Side-chain swaps in a nanobody designed against shikimate kinase

The target was shikimate kinase from unclassified Ignavibacteria, possibly a single domain of the protein.

Target sequence: MGSRRKNLIYLTGFMGSGKSTIAPILANTLGYSYRDIDSEIELATGKRVSELFTDHGEKYFRDVERRLLQEASRLQGCIISLGGGTIANEINLQIVKSSGVLIYLAATVDQIMRRVRNKSNRPLLLTPDGERLSEDALQRRIAILLRERIPYYEQADVTVVTGDQPVGLTIDKIVRSINGLVE

Starting nanobody, numbered sequentially rather than by an antibody scheme: QVQLQESGGGLVQAGGSLRLSCATSTHISNFKAMAWFRQAPGKEREFVAVLIIIIGFIDYANSVKNRFTISRDNAKNTVYLQMNSLKPEDTAVYYCAARGKPGLPDIPEDYDNWGQGTQVTVSS

In silico complex, binder last:
């Protein structure tokens, strides 16, 4: 029983794709540890992600994110849940793809809208004044972000559609899809 | 070899409508994206509309937004472009494109499968 060199797994996908639910369950299923990059950023800085955006701006947040991603890329036997924008950067994408298996959790636009409609804690989904976007403005913002990010998500080693099915079925699909990639 | 074939072009008066079809020789789900581009005489091929297959994301060039609608019929392996309120400026050869590889939604060079095109002519 030894650790395997290719058992670092990254989950990417837009907000509302189910990463935070799926990642810890997948880790438990595989006997892996689990890290959430946004949680690691919050621990390292002592601030919530929303506060980092408000106080220091997106560039600062992305710089911290990259540094913590570099540290995480040295782990083994780990599932790393990425933020929705983490790999929408060529440097970060290369770190991820060179160090592990990248899985895109793909949710339809309709599913994303339903899942994020009532959540106002995501900085990129708020007005400059920190207020909720109207439904039309939210839809436009999500479309803009998806258009930017889709070319990066498409570079994942594996894509698994997340739907309304029980999470166990999604986990089963992931495990089948990574067979031969982590071993 | 994947083949794409457009149909439905023709001559129409300003304000009219046309529906373009793009039949593919394979399941639409085999592509990451399908798109429509157009090329007017003397101009570069320009983006019209895109459908990102797996998530159902759709986007349009600003010049056609609210007038054109991209859609699909998976059973017929066909993507459509419904063109309403046509203007003389919409006159062009319309191309269907598909990509199986990652790429930008609106960059013709990122698409690796192309139809031969269908002429749309909008008269005033």
């Amino acid at each position: 029983m030894g650790s395997r060199r290719k058992n670092l797994i990254y989950l990417t996908g837009f907000m509302g794709s189910g990463k935070s639910t799926i990642a810890p369950i997948l880790a438990n299923t595989l006997g892996y540890s689990y890290r959430d990059i946004d949680s690691e950023i919050e621990l390292a800085t002592g601030k919530r992600v929303s506060e980092l955006f408000t106080d220091h701006g997106e560039k600062y947040f992305r710089d911290v994110e990259r540094r913590l991603l570099q540290e995480a890329s040295r782990l083994q036997g780990c599932i790393i849940s990425l933020g929705g924008g983490t790999i929408a950067n060529e440097i970060n994408l290369q770190i991820v793809k060179s160090s592990g298996v990248l899985i895109y959790l793909a949710a339809t636009v309709d599913q994303i809208m339903r899942r994020v409609r009532n959540k106002s804690n995501r900085p990129l989904l708020l007005t400059p004044d920190g207020e909720r976007l109207s439904e039309d403005a939210l839809q436009r913002r999500i479309a803009i972000l998806l258009r930017e990010r889709i070319p990066y998500y498409e570079q994942a080693d594996v894509t698994v559609v997340t739907g309304d099915q029980p999470v166990g079925l999604t986990i089963d699909k992931i495990v089948r899809s990574i067979n031969g990639l982590v071993e | 070899q994947v083949q794409l074939q457009e149909s439905g072009g023709g001559l129409v008066q300003a304000g009219g409508s046309l529906r373009l079809s793009c039949a593919t020789s394979t399941h639409i789900s085999n592509f990451k994206a399908m798109a429509w581009f157009r090329q007017a005489p003397g101009k570069e091929r320009e983006f019209v509309a895109v459908l990102i297959i797996i998530i159902g994301f759709i986007d349009y060039a600003n010049s056609v937004k609210n007038r054109f609608t991209i859609s699909r019929d998976n059973a017929k392996n066909t993507v459509y472009l419904q063109m309403n309120s046509l203007k003389p400026e919409d006159t062009a050869v319309y191309y269907c494109a598909a990509r199986g590889k990652p790429g930008l939604p609106d960059i013709p060079e990122d698409y690796d499968n192309w139809g031969q095109g269908t002429q749309v002519t909008v008269s005033s």

All structures and binding effects described here were predicted by computation, and none was measured.

The first design swapped the nanobody's Ile55 to Phe in CDR2 and Gly103 to Ile in CDR3, and it ranked far lower than the starting sequence. Ile55 had rested against target Ala106, Ala107 and Ile150, with a hydrogen bond between its backbone and that of target Val109. The backbone of Gly103 had hydrogen-bonded to target Glu154. The variant could not be placed reliably on the target. Either larger side chain may have caused crowding, and the starting sequence remained the incumbent.

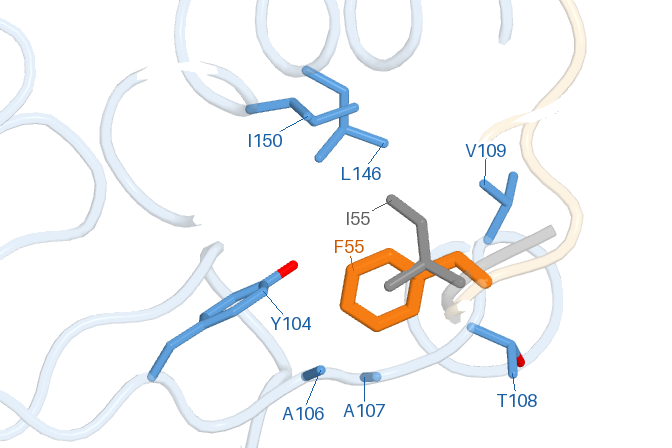
Ile55 to Phe, overlaid on the earlier pose near target Ala106, Ala107, Val109 and Ile150, with the old side chain in gray, the new one in orange and target residues in blue. Here and below, any dashes link polar atoms that lie close in one sampled model; the description keeps to bonds found in a majority of the models.

Swapping Pro102 to Glu in CDR3 made the modelled interaction much weaker. The proline had lain against target Glu154 and Gln155, whereas the variant had no dependable binding position. Losing the ring may have loosened the loop, and a negative charge beside Glu154 could have added repulsion.

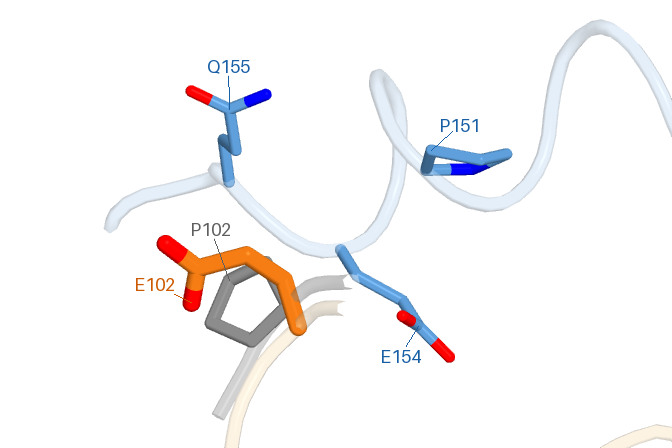
Pro102 to Glu, with target Pro151, Glu154 and Gln155.

A design with Lys32 to Leu in CDR1 ranked higher and became the incumbent. Both side chains made contact with target Glu154, and the lysine had formed no salt bridge with it, so the swap sacrificed no ion pair. The contacts did not explain the gain.

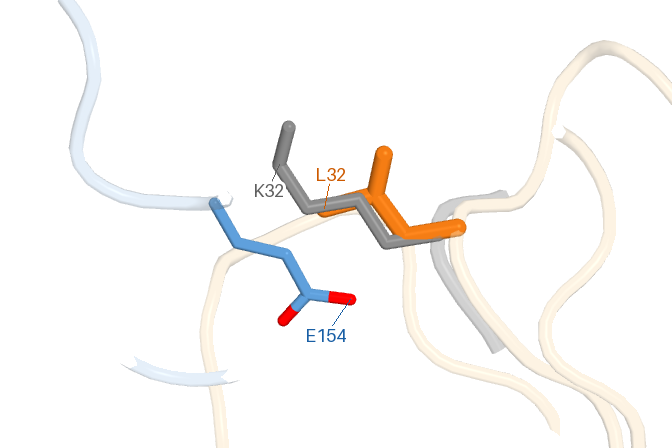
Lys32 to Leu, beside target Glu154.

Gly103 to Phe was predicted to impair binding severely. In the incumbent, this CDR3 glycine only grazed target Pro151 and Glu154, yet replacing it left the placement of the whole nanobody uncertain. Glycine allows backbone angles and close approaches that other residues do not, and the loop may have relied on either.

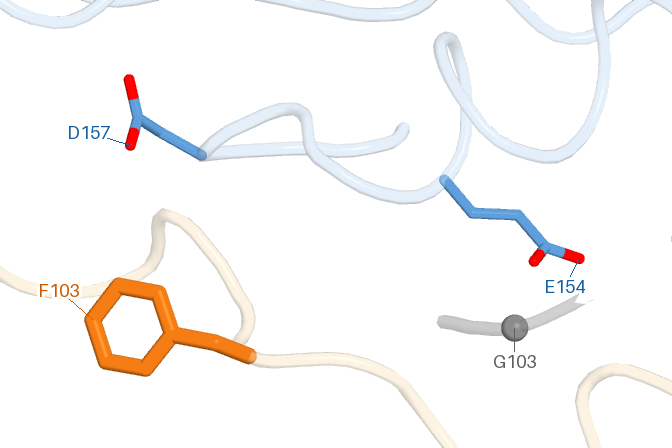
Gly103 to Phe, overlaid on the earlier pose near target Glu154 and Asp157.

With Ile54 to Met in CDR2, the nanobody was expected to be a much weaker binder. The isoleucine had sat against Val161, on a strand of the target, and no convincing complex emerged with methionine. Since both are hydrophobic, shape was the likelier issue: a long, flexible side chain may have been a poor substitute for a compact, branched one.

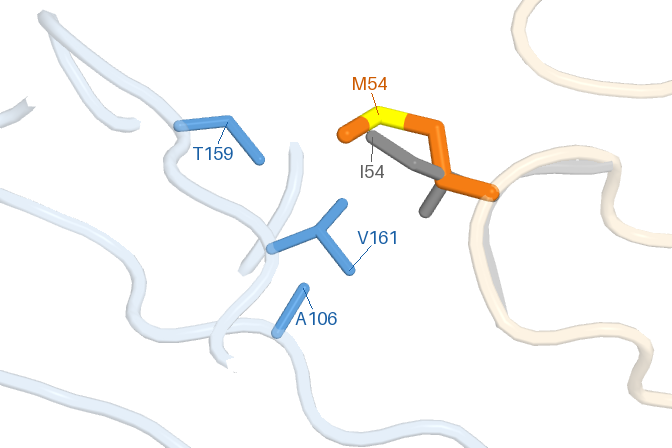
Ile54 to Met, with target Ala106, Thr159 and Val161.

The design carrying Pro102 to Ala ranked far below the incumbent. It lacked a reliable pose, so nothing could be identified in place of the proline's contacts with target Glu154 and Gln155. Because alanine is small and neutral, charge repulsion could not account for both results at this position. The proline ring itself probably mattered, as a contact surface or as a restraint on CDR3.

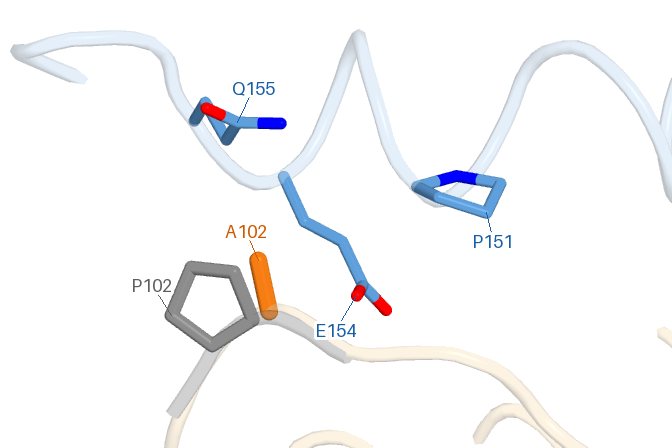
Pro102 to Ala, overlaid on the earlier pose near target Pro151, Glu154 and Gln155.

Changing Ile55 to Thr greatly weakened the modelled interaction, and the nanobody's position became uncertain. Threonine keeps the branching of isoleucine but is shorter and carries a hydroxyl group. It probably covered the nonpolar patch of target Ala106, Ala107 and Ile150 less well, which may also have unsettled the backbone hydrogen bond to target Val109.

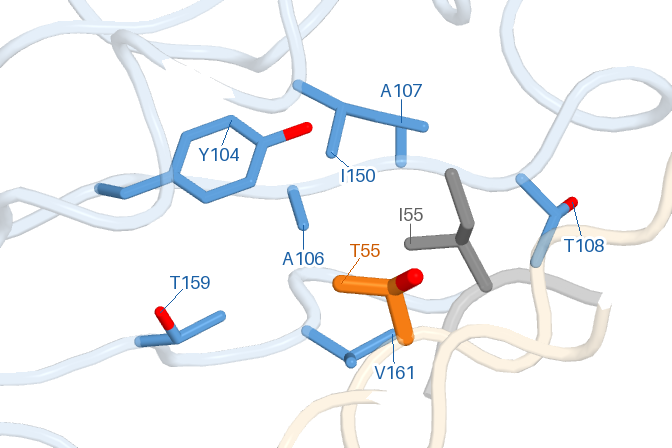
Ile55 to Thr, with target residues including Tyr104, Ala106, Ala107 and Ile150.

A large predicted loss of binding followed the swap of Phe57 to Lys in CDR2. The phenyl ring had spread across target Val109, Ala143, Leu146, Arg147 and Ile150, a largely hydrophobic helical surface. No trustworthy pose was obtained with lysine, which lacks a broad flat face and would have brought a positive charge close to Arg147.

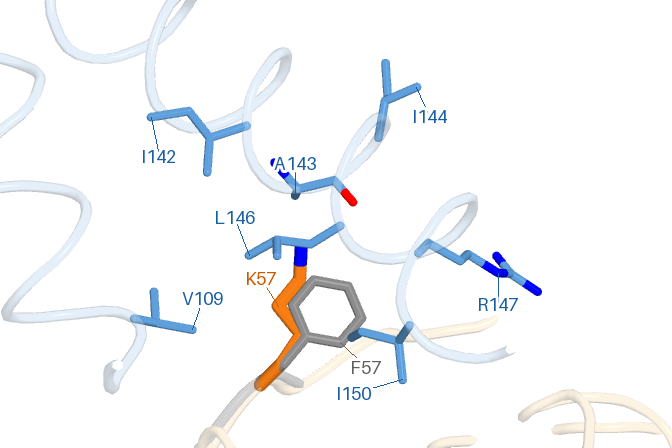
Phe57 to Lys, overlaid on the earlier pose near target Val109, Ala143, Leu146, Arg147 and Ile150.

Asp106 to Tyr, in the nanobody's CDR3, gave a design expected to bind far more weakly. The aspartate had formed a salt bridge with target Arg147. Tyrosine still lay against that arginine but could not pair with its charge, and the nanobody's Asp59 in CDR2 also lost its packing against Arg147. Aromatic contact was apparently no substitute for the ion pair.

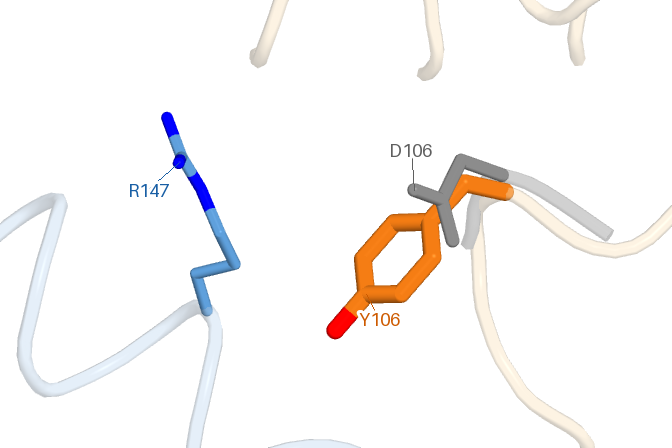
Asp106 to Tyr, beside target Arg147.

The next design combined Ile54 to Val with Gly103 to Asn and ranked much lower. Ile54 had touched target Val161, and Gly103 had brushed target Pro151 and Glu154, but the variant's contacts could not be assigned with confidence. Valine may have been too short, or asparagine may have disturbed the loop. Both positions had already proved sensitive to single swaps, so neither could be singled out.

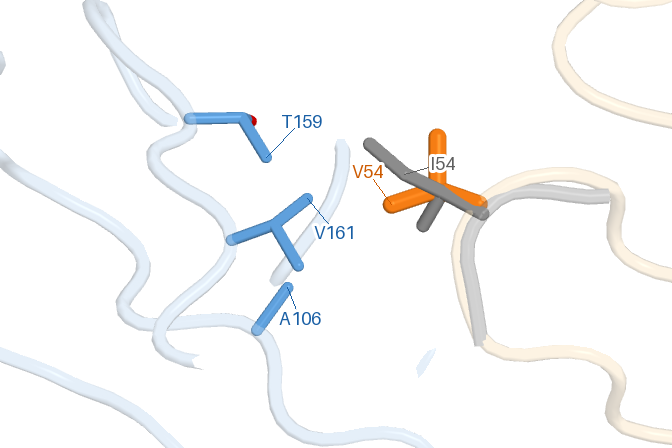
Ile54 to Val, with target Ala106, Thr159 and Val161.

Together, Gly56 to Pro and Phe57 to Gly were predicted to impair binding heavily, and they yielded no credible complex. Gly56 had made only glancing contact with target Val109, but proline there could have distorted CDR2. Glycine at 57 removed the ring that had covered the surface around target Leu146 and Ile150. The result fitted a need for that ring, although the two effects were not separated.

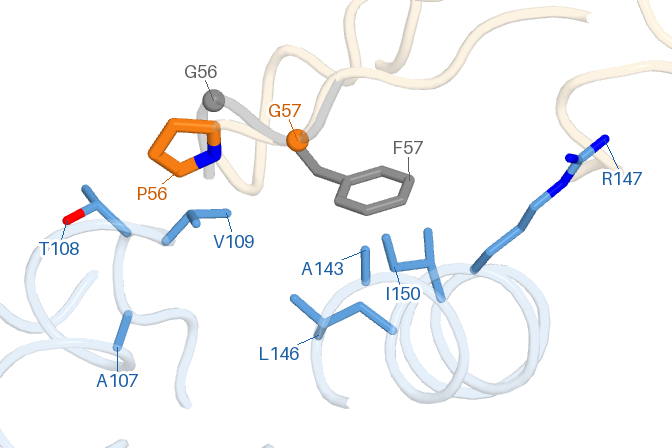
Gly56 to Pro and Phe57 to Gly, overlaid on the earlier pose near target Val109, Ala143, Leu146, Arg147 and Ile150.

The modelled interaction became far weaker with Ile55 to Asn, and the binding position was again unresolved. Asparagine is close to isoleucine in size, but its amide would have found few partners among the side chains of target Ala106, Ala107 and Ile150. Along with the threonine result, this suggested that the site needed a well-fitted nonpolar group.

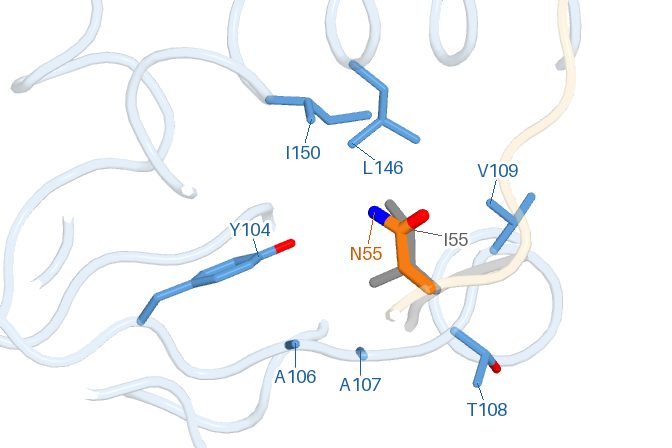
Ile55 to Asn, overlaid on the earlier pose near target Ala106, Ala107, Val109 and Ile150.

Swapping Pro105 to Leu in CDR3 strengthened the modelled interaction. Proline had touched only Arg147 on the target, while leucine kept that contact and reached along the same helix to Ile150 and Pro151. The added hydrophobic contact was the likely source of the gain. This design, carrying Leu32 and Leu105, became the incumbent.

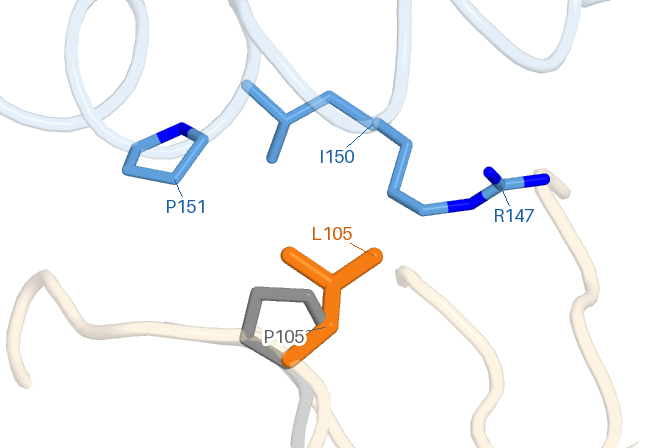
Pro105 to Leu, with target Arg147, Ile150 and Pro151.

A design pairing Leu32 to Lys with Ile107 to Lys was predicted to improve binding and took over as the incumbent. The restored Lys32 lay against target Glu154, as leucine had, and the nanobody's residue 107 in CDR3 had no persistent target contact before or after. These contacts offered no explanation. Leucine had earlier outranked lysine at 32, so the gain may have come from Lys107 or from the changed surroundings, but neither swap was tested alone in this background.

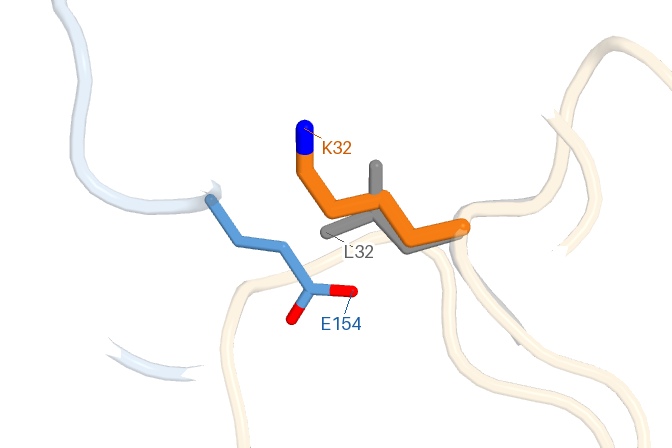
Leu32 to Lys, beside target Glu154.

Leu104 to Asn in the nanobody's CDR3 left predicted binding essentially unchanged. Leucine had rested on target Pro151, and asparagine scarcely reached it, which suggested that this contact contributed little. The swap was not carried forward.

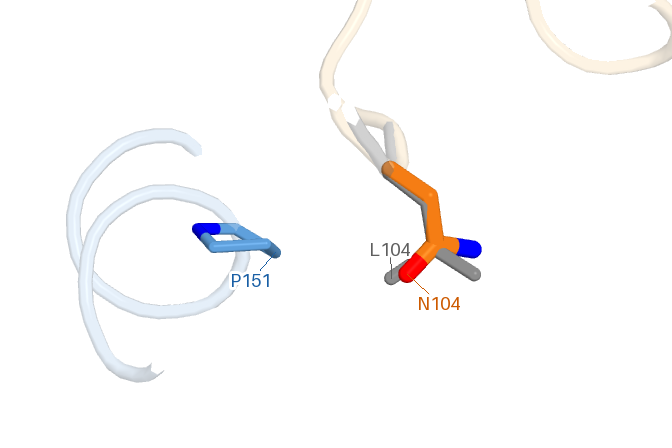
Leu104 to Asn, beside target Pro151.

The best design overall differed from the start by Pro105 to Leu and Ile107 to Lys, with position 32 back at lysine. It ranked far higher than the starting nanobody, and its interface was predicted with confidence.

Final sequence: QVQLQESGGGLVQAGGSLRLSCATSTHISNFKAMAWFRQAPGKEREFVAVLIIIIGFIDYANSVKNRFTISRDNAKNTVYLQMNSLKPEDTAVYYCAARGKPGLLDKPEDYDNWGQGTQVTVSS

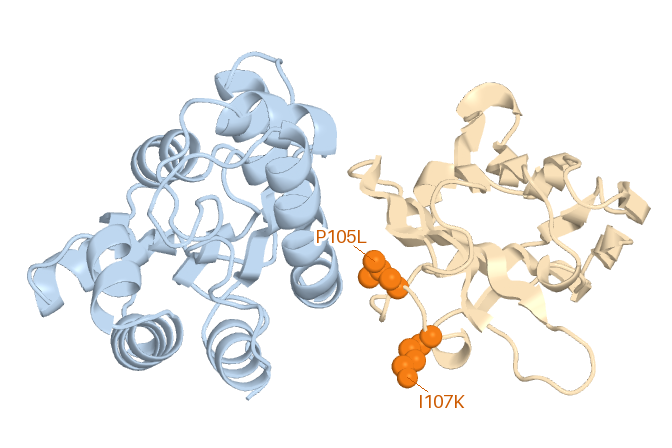
The final complex, with the target in pale blue, the nanobody in pale orange and the side chains that differ from the start as orange spheres.

The predictions favored a closely fitted hydrophobic CDR2. Ile54 lay against target Ala106 and Val161, Ile55 covered target Ala106, Ala107 and Ile150 while pairing its backbone with Val109, and Phe57 spanned the surface from target Val109 to the helix bearing Leu146 and Ile150. Ile52, which was never varied, also touched target Ile150. From CDR3, leucine at 105 was preferred to proline and extended this nonpolar coverage to target Pro151.

The charged target residues called for opposite charges. Target Arg147 formed salt bridges with the nanobody's Asp59 and Asp106, and target Glu154 with its Arg99, though only Asp106 was tested. Pro102 and Gly103 appeared to shape CDR3 against target Glu154, with the glycine backbone hydrogen-bonded to it in the final model. The nanobody's position 104 tolerated a polar residue, and the preferences at 32 and 107 remained unexplained. On this target, the predictions favored avoiding polar or charged side chains at nanobody positions 55 and 57, a change of shape at 54, replacement of Pro102 or Gly103, and loss of the negative charge at 106.